# Reshaping a minibinder against a glutathione S-transferase

The starting design is a helical minibinder of 76 residues, modelled against a glutathione S-transferase from a Gammaproteobacteria bacterium.

Target sequence: MTILYGNGQSRSFRALWALEEANMRYEYKHVDLGLGGEGSAPDKKYLSLNSQGKVPVLTDGDLVLTESAAILNYIAALKPSSHLVPENDPALRARYDQISFFVLSELEQPLWTSGKHRFALPEKVRVLAVLDTAHWDLARQ

Starting binder: MPSFKELLQELARRLKEAAEELKEILEESAKKNGNPDAKIDKKAVLTQLAIFVFGVAAAGDDDDDDDAEDFLKALQ

Predicted complex (target, then binder):
């Protein structure tokens, strides 16, 4: 039984999209991230699956996976006909990993940093100078 | 320095370029694994890459009321 624990359209959506694209059968369980959004952990039951209280989490029998990109790669391995990830060729897989890690570390992280300091963080902890660094990092890519 | 909107537009351009390369990689893999007529839909590949990147940006959207905003604050 494949269960996806998620909340909204954030990184949980990466895993949800992969499940749908691979035409997999799954259950979806909504996780409330708590009041005030200041890092409050969800209820204790969920923390036993992910001690950081983050989404998404995928369970498949005894397997418990975090990290939405890792979940996507797992789904692709279960359903190779989906063609989401290269198979049986270490060089092609390395090129896929190169693109995937580049997107996550060099494109997503500067965008995430900018979004946090513009919109998401409490105003008192926003650092406007970080926006310049994040923009420079993203632009040079 | 570009505005945030301009950075998102440049990011979209960069993702389209990455999607072309990823599409070629996935088509080559499928052909080597018994599907010589494989055609990988560029829109699906672009969606996959966009989800890697815009999952955070979508979570910062004020109109996505409860879940994304709460999730972002929980990261603190």
């Amino acid at each position: 039984m494949t269960i996806l624990y998620g909340n909204g359209q954030s990184r949980s959506f990466r895993a949800l999209w992969a499940l749908e694209e691979a035409n997999m059968r799954y259950e979806y369980k909504h996780v409330d991230l708590g009041l005030g959004g200041e890092g409050s952990a969800p209820d204790k039951k969920y923390l036993s699956l992910n001690s950081q209280g983050k989404v998404p989490v995928l369970t498949d029998g005894d397997l418990v996976l975090t990290e939405s990109a890792a979940i996507l790669n797992y789904i692709a391995a279960l359903k190779p006909s989906s063609h989401l990830v290269p198979e049986n060729d270490p060089a092609l897989r390395a090129r896929y990993d190169q693109i995937s890690f580049f997107v996550l570390s060099e494109l997503e992280q500067p965008l995430w940093t900018s979004g946090k300091h513009r919109f998401a963080l409490p105003e008192k902890v926003r650092v406007l100078a970080v926006l310049d660094t994040a923009h420079w990092d993203l632009a040079r890519q | 320095m570009p505005s945030f909107k301009e950075l998102l537009q440049e990011l979209a351009r960069r993702l389209k370029e990455a999607a072309e390369e990823l599409k070629e990689i996935l088509e080559e893999s499928a052909k080597k694994n018994g599907n010589p007529d494989a055609k990988i839909d560029k829109k699906a590949v672009l969606t996959q890459l966009a989800i890697f990147v815009f999952g955070v940006a979508a979570a910062g959207d004020d109109d996505d009321d409860d879940d994304a905003e709460d999730f972002l604050k929980a990261l603190q």

The binder's helix 1 begins by laying Phe4 and several leucines against the target's Val103, Leu107, Leu111 and Leu138. Farther along, it passes the target's Tyr96 and Leu92 and makes polar contacts with the loop from Glu87 to Asp89. Helix 2 rests on the target's Phe13, Arg14 and Trp17 and reaches Trp112.

All structures and binding outcomes here are computed, and none has been measured. Each trial makes one or more swaps in the template, the best design so far.

## Helix 2 and the far end of helix 1

Introducing Leu26Ile/Phe52Tyr into the binder lowers its predicted affinity. Residue 26 leaves the target's Val85 and Pro86 for His83. Residue 52 gives up the target's Arg14, Ala69 and Leu104, including a backbone hydrogen bond to Arg14, and lies against Arg11, Glu108 and Trp112 instead. Both side chains change partners, so either could be responsible, and neither is kept.

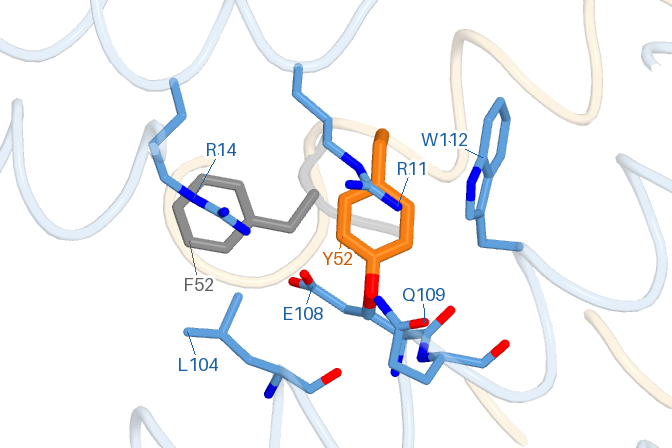
Phe52Tyr near the target's Arg11, Arg14, Glu108 and Trp112, with the old binder laid onto the new pose, the old side chain gray, the new one orange and target residues blue. In every panel, a dashed line is a polar contact in that particular model; the text counts only contacts that most of the models share.

The Ile25Met/Glu28Gln/Ile40Tyr variant is predicted to bind less strongly than the template. In the template, Ile25 and Glu28 share the target's Leu92, Ile25 also meets Arg95, and Ile40 rests on His83. The variant cannot be placed reliably on the target, so its contacts offer no explanation. The swaps are dropped.

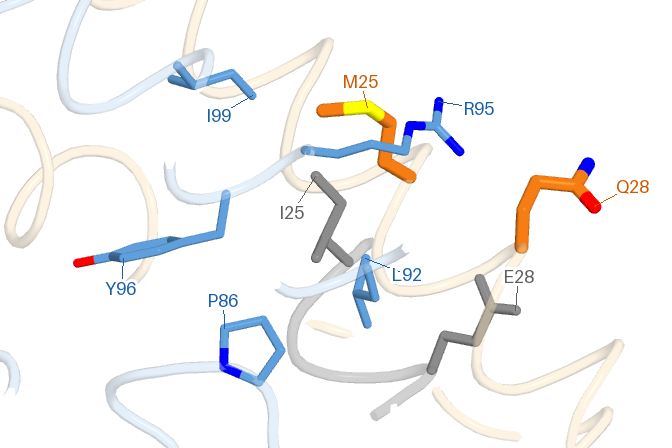
Ile25Met and Glu28Gln near the target's Leu92, Arg95 and Tyr96.

## The first half of helix 1

Introduced into the template, Leu7Gly/Leu75Phe produces no net change in predicted binding. Leu7 lies against the target's His135 and Leu138, whereas glycine only grazes Leu138. Residue 75 has no lasting contact in either form. The binder's Pro2 and Glu10 pick up the target's Ala139, perhaps compensating, so the leucine at position 7 seems dispensable. The template stands.

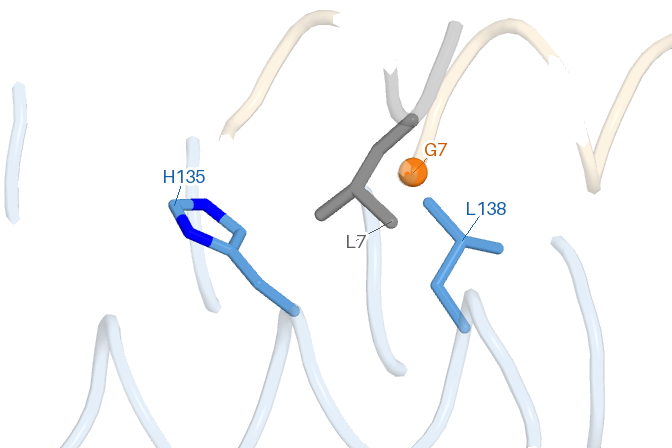
Leu7Gly beside the target's His135 and Leu138.

Introducing Leu15Met/Asn35Thr leaves predicted affinity about where it was. The flexible methionine retains the target's Val103 and also reaches Leu107. Residue 35 only brushes the target's His83 either way, while the binder's Ala30 loses its contact there. Position 15 appears to accept either nonpolar side chain, and the pair is not carried forward.

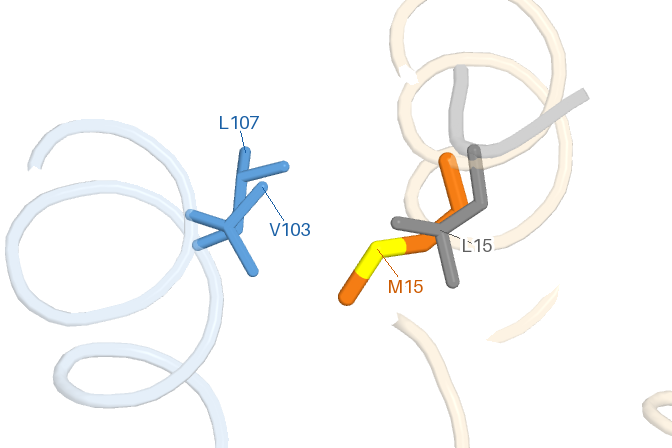
Leu15Met beside the target's Val103 and Leu107.

The Leu7Asp/Glu10Ile/Ala59Asn variant is expected to bind more strongly than the template. Asp7 still touches the target's Leu138, but adds a salt bridge to Arg118 and hydrogen bonds to Ser114 and His135, which leucine's side chain cannot make. Residues 10 and 59 previously had no stable partners. Now Ile10 covers the target's Leu138 and Ala139, and Asn59 hydrogen-bonds to the backbone of its Gln9.

Each new side chain suits its neighbours chemically, so none can take sole credit. All three enter the template.

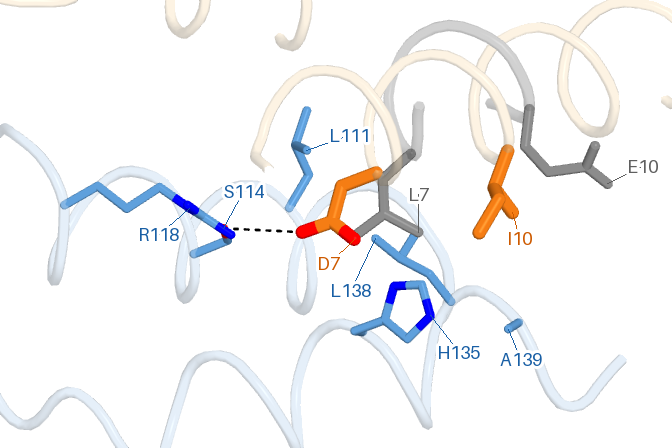
Leu7Asp and Glu10Ile among the target's Ser114, Arg118, His135, Leu138 and Ala139.

## Around the target's Trp17, Leu92 and Leu107

Gln48His/Val56Leu produces no net change in computed binding. His48 retains glutamine's contacts with the target's Trp17 and Leu72, adds Leu84 and Tyr96, and hydrogen-bonds to the Leu84 backbone. However, residue 56 loses the target's Trp112, and the binder's Asn59 loses its hydrogen bond. Gains and losses may cancel, and the template is unchanged.

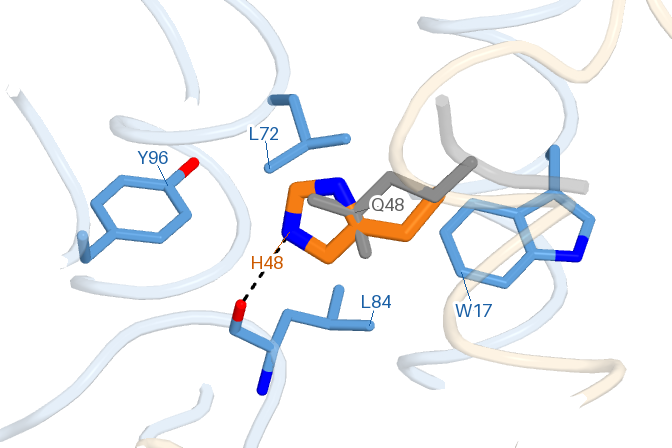
Gln48His among the target's Trp17, Leu72, Leu84 and Tyr96.

Introducing Leu22Ala/Ile25Asn lowers predicted affinity. Ala22 touches the target's Ile99 where leucine met Tyr96. Asn25 replaces isoleucine's packing against the target's Leu92 and Arg95 with a hydrogen bond to the Leu92 backbone, and the binder's Asn59 again loses its bond. The new polar contact probably cannot repay the lost nonpolar bulk. Both swaps are discarded.

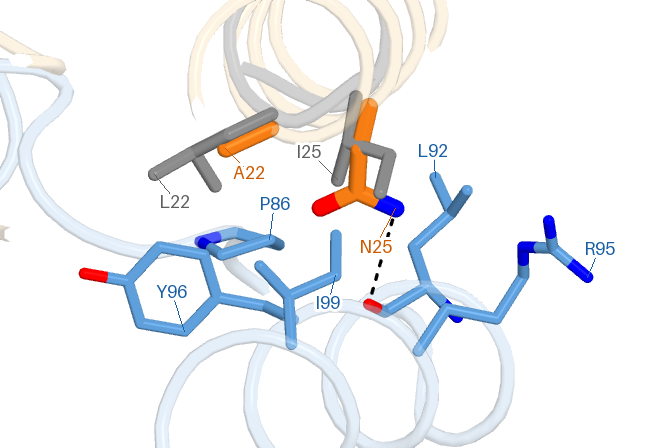
Leu22Ala and Ile25Asn near the target's Leu92, Arg95, Tyr96 and Ile99.

The binder's Arg14His/Glu28Asp variant is predicted to bind about as strongly as the template. Like arginine, His14 lies against the target's Leu107 and Gln141 and hydrogen-bonds to the Leu138 backbone. The shorter Asp28 still reaches the target's Leu92. Preserved contacts plausibly explain the tie, and the template stays.

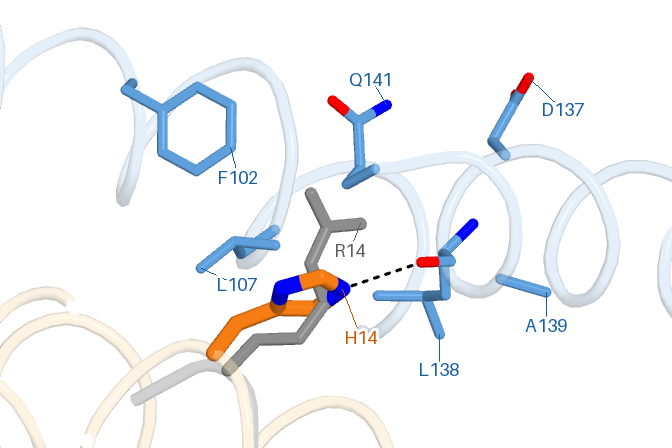
The binder's Arg14His near the target's Leu107, Leu138 and Gln141.

Introduced into the template, Leu8Ile/Lys32Val makes no real difference to modelled binding. Ile8 has only a glancing contact with the target's Leu111, where leucine sat firmly. Val32 cannot form lysine's salt bridge to the target's Asp89, while the binder's Phe4 gains Gly115. The salt bridge may be worth little, as is common where water competes for the charges. Neither swap is retained.

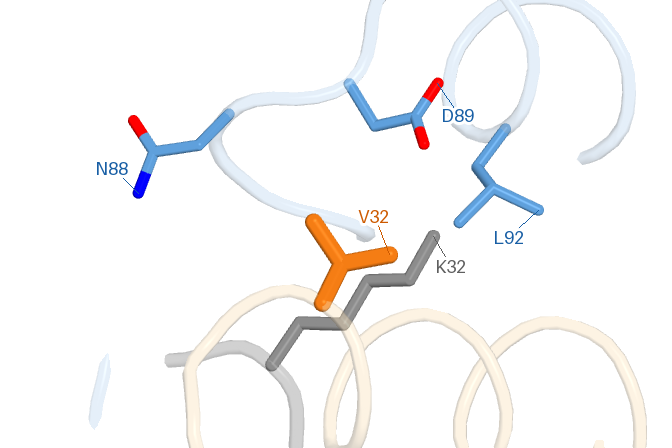
Lys32Val near the target's Asn88, Asp89 and Leu92.

## Helix 2 and its neighbours

Introducing Phe52Asn/Asp61Glu keeps predicted affinity about level. In this template, Phe52 touches the target's Arg11 and Glu108, and asparagine retains only Glu108. Residue 61 loses its faint contact with the target's Phe119 and Arg126. An aromatic ring thus seems unnecessary at position 52 here, although new contacts from the binder's Phe4 and Arg14 could mask a cost. The template remains.

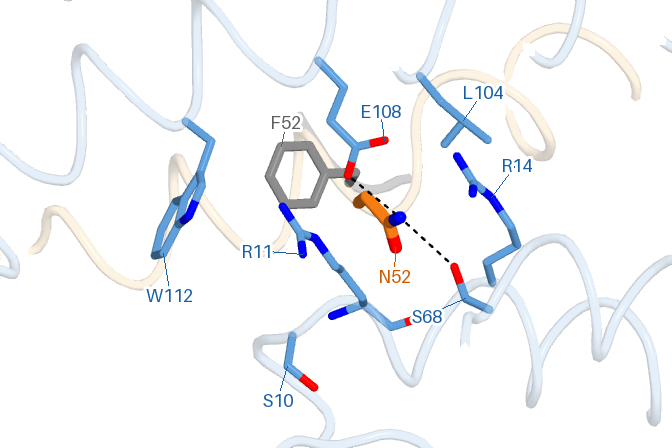
Phe52Asn near the target's Arg11 and Glu108.

The Ile51Ala/Asp67Tyr variant is predicted to bind more strongly than the template. Ala51 keeps the target's Phe13 and Arg14 but no longer reaches Trp17. In helix 3, Asp67 had no consistent partner, whereas Tyr67 rests on the target's Phe119. The binder's Phe52 also gains the target's Leu111. The new aromatic pairing is a plausible source of the gain, though the swaps are not separated here. Both are carried forward.

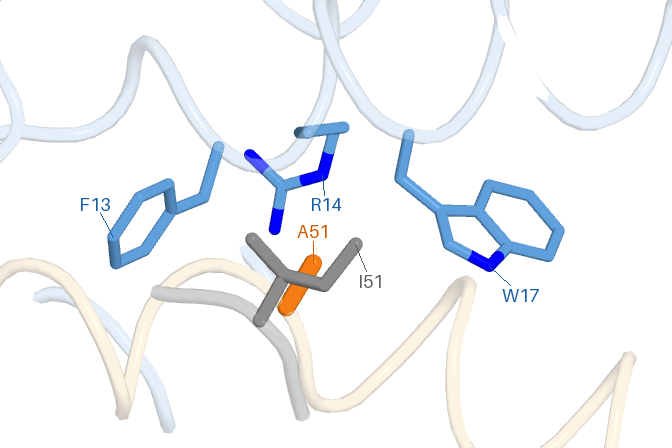
Ile51Ala beside the target's Phe13, Arg14 and Trp17.

## Along the nonpolar face of helix 1

Met1Asn produces no net change in expected binding. Methionine lies on the target's Leu128 and Leu131, while asparagine merely skims Asp132. Chain ends are often mobile, which may explain why this nonpolar contact counts for little. Met1 stays.

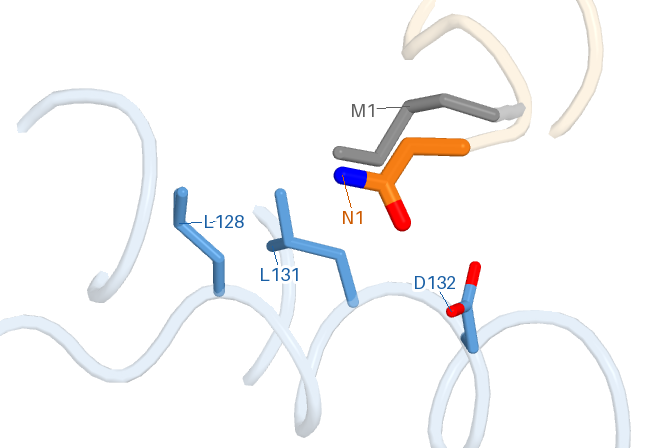
Met1Asn near the target's Leu128, Leu131 and Asp132.

Introducing Ala18Leu raises predicted affinity. Alanine scarcely reaches the target's Ile99 and Val103, but leucine settles against Ile99 and Phe102. Elsewhere, the binder's Gln48 gains a hydrogen bond to the backbone of the target's Leu84, while the binder's Asp7 and Arg14 each lose one. This lone swap earns the credit, most likely by filling a nonpolar gap, and joins the template.

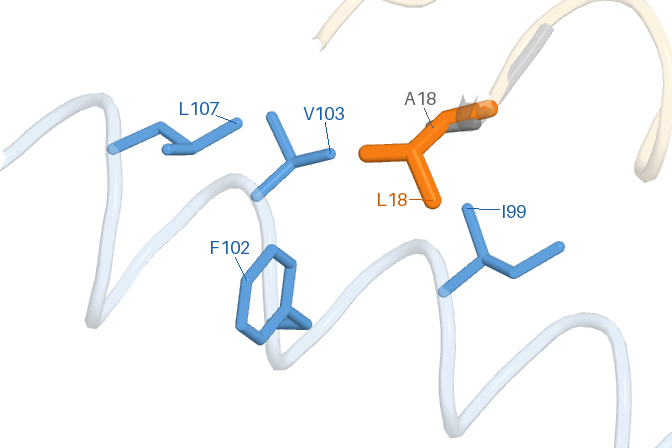
Ala18Leu among the target's Ile99, Phe102, Val103 and Leu107.

The Phe4Tyr/Ala51Ile variant is computed to bind about as strongly as the template. Tyr4 keeps phenylalanine's contacts with the target's Leu111, Ser114, Arg118 and Phe119. The restored Ile51 regains the target's Trp17, while other contacts shift in both directions. This hints that Tyr67 mattered more than Ala51 in the earlier gain, though the accompanying swap at position 4 leaves doubt. The template keeps Phe4 and Ala51.

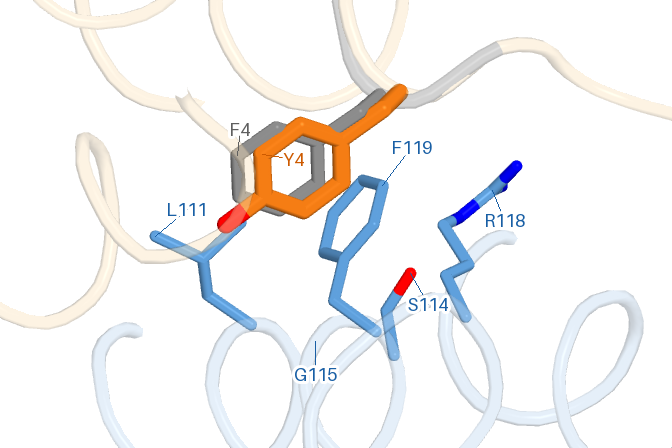
Phe4Tyr among the target's Leu111, Ser114, Arg118 and Phe119.

## Helix 2 against the target's Gln9 to Trp17

Introduced into the template, Gln48Phe produces a loss in predicted binding. The ring retains the target's Trp17 and Leu72 and adds Tyr96, but the hydrogen bond to the Leu84 backbone disappears. The binder's Phe52 also loses the target's Leu107 and Leu111. Since the better-tolerated histidine made that bond, this site may prefer a polar group to added nonpolar bulk. Gln48 stays.

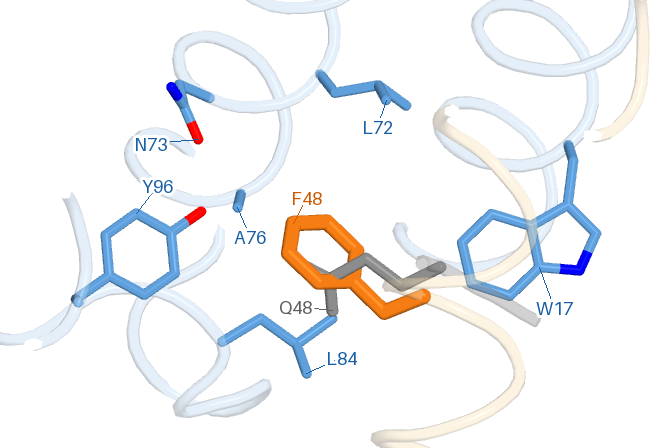
Gln48Phe among the target's Trp17, Leu72, Leu84 and Tyr96.

Introducing Glu21Gly/Gly55Asp raises predicted affinity. Residue 21 all but loses the target's Ile99. At position 55, glycine hardly touches the target's Gln9 and Ser10, whereas aspartate nestles against Ser10, Arg11 and Phe13 and hydrogen-bonds to the backbone of Ser12 and Phe13.

Those target residues begin a helix, where free backbone NH groups typically welcome a carboxylate. That makes Asp55 the likelier contributor, though removing a charge beside the target's Ile99 could also help. Both swaps enter the template.

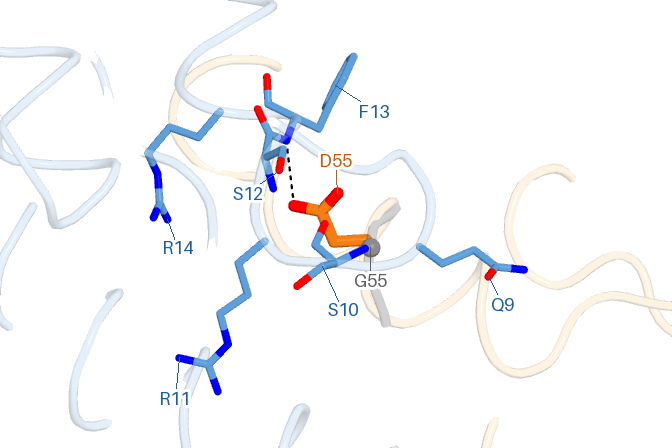
Gly55Asp beside the target's Ser10, Arg11, Ser12 and Phe13.

The Thr47Ser/Gln48Lys variant is expected to bind less strongly than the template. Ser47, lacking threonine's methyl group, loses the target's Trp17. Lys48 keeps Trp17 and the bond to the Leu84 backbone but trades Leu72 for Tyr96, so that bond alone does not secure the template's predicted affinity. Thinner packing or a charge among nonpolar residues could be the cause. Neither swap is kept.

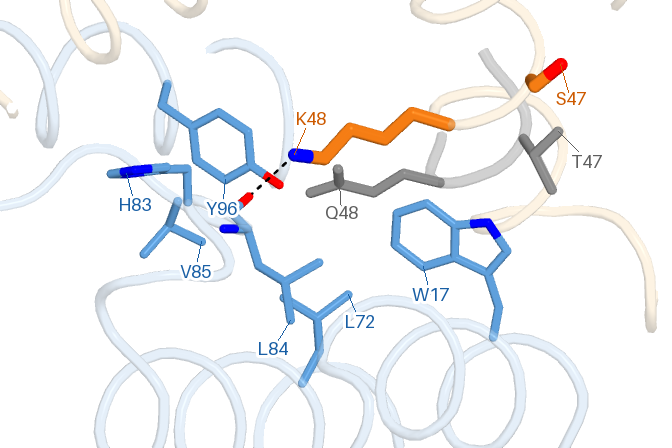
Thr47Ser and Gln48Lys near the target's Trp17, Leu72, Leu84 and Tyr96.

## What this target wants

The best design carries Leu7Asp/Glu10Ile/Ala18Leu/Glu21Gly/Ile51Ala/Gly55Asp/Ala59Asn/Asp67Tyr. It is predicted to bind far more strongly than the start, with a confidently modelled interface.

Final binder: MPSFKEDLQILARRLKELAEGLKEILEESAKKNGNPDAKIDKKAVLTQLAAFVFDVAANGDDDDDDYAEDFLKALQ

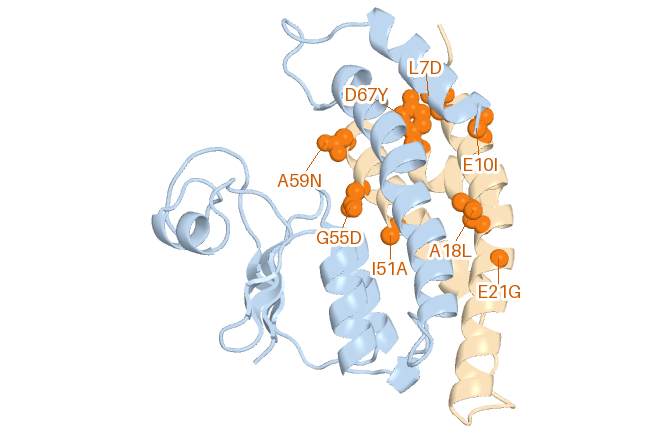
The whole final complex, with the target pale blue, the binder pale orange and side chains that differ from the start as orange spheres.

The predictions favor a nonpolar stripe along the binder's helix 1. Leu18 against the target's Ile99 and Phe102 has the clearest support. It is flanked by Ile10 and Leu11 on the target's Leu138, and by Leu22 and Ile25 on its Tyr96 and Leu92. Aromatic rings at binder positions 4 and 67 meet the target's Phe119.

They also favor short polar side chains with well-placed partners: Asp7 by the target's Arg118 and His135, Asp55 at the backbone of Ser12 and Phe13, and Asn59 at the backbone of Gln9. Each arrived with other swaps, so its individual value is inferred. Beside the target's Trp17 and Leu84, binder position 48 appears to suit a neutral hydrogen-bond donor such as glutamine or histidine.

Binder positions 1, 8, 14, 15, 32 and 51 tolerate the alternatives tried. The predictions argue against phenylalanine at position 48 and, less firmly because the swaps came in groups, against lysine there, tyrosine at 52, and giving up the branched nonpolar side chains at 22, 25 and 26.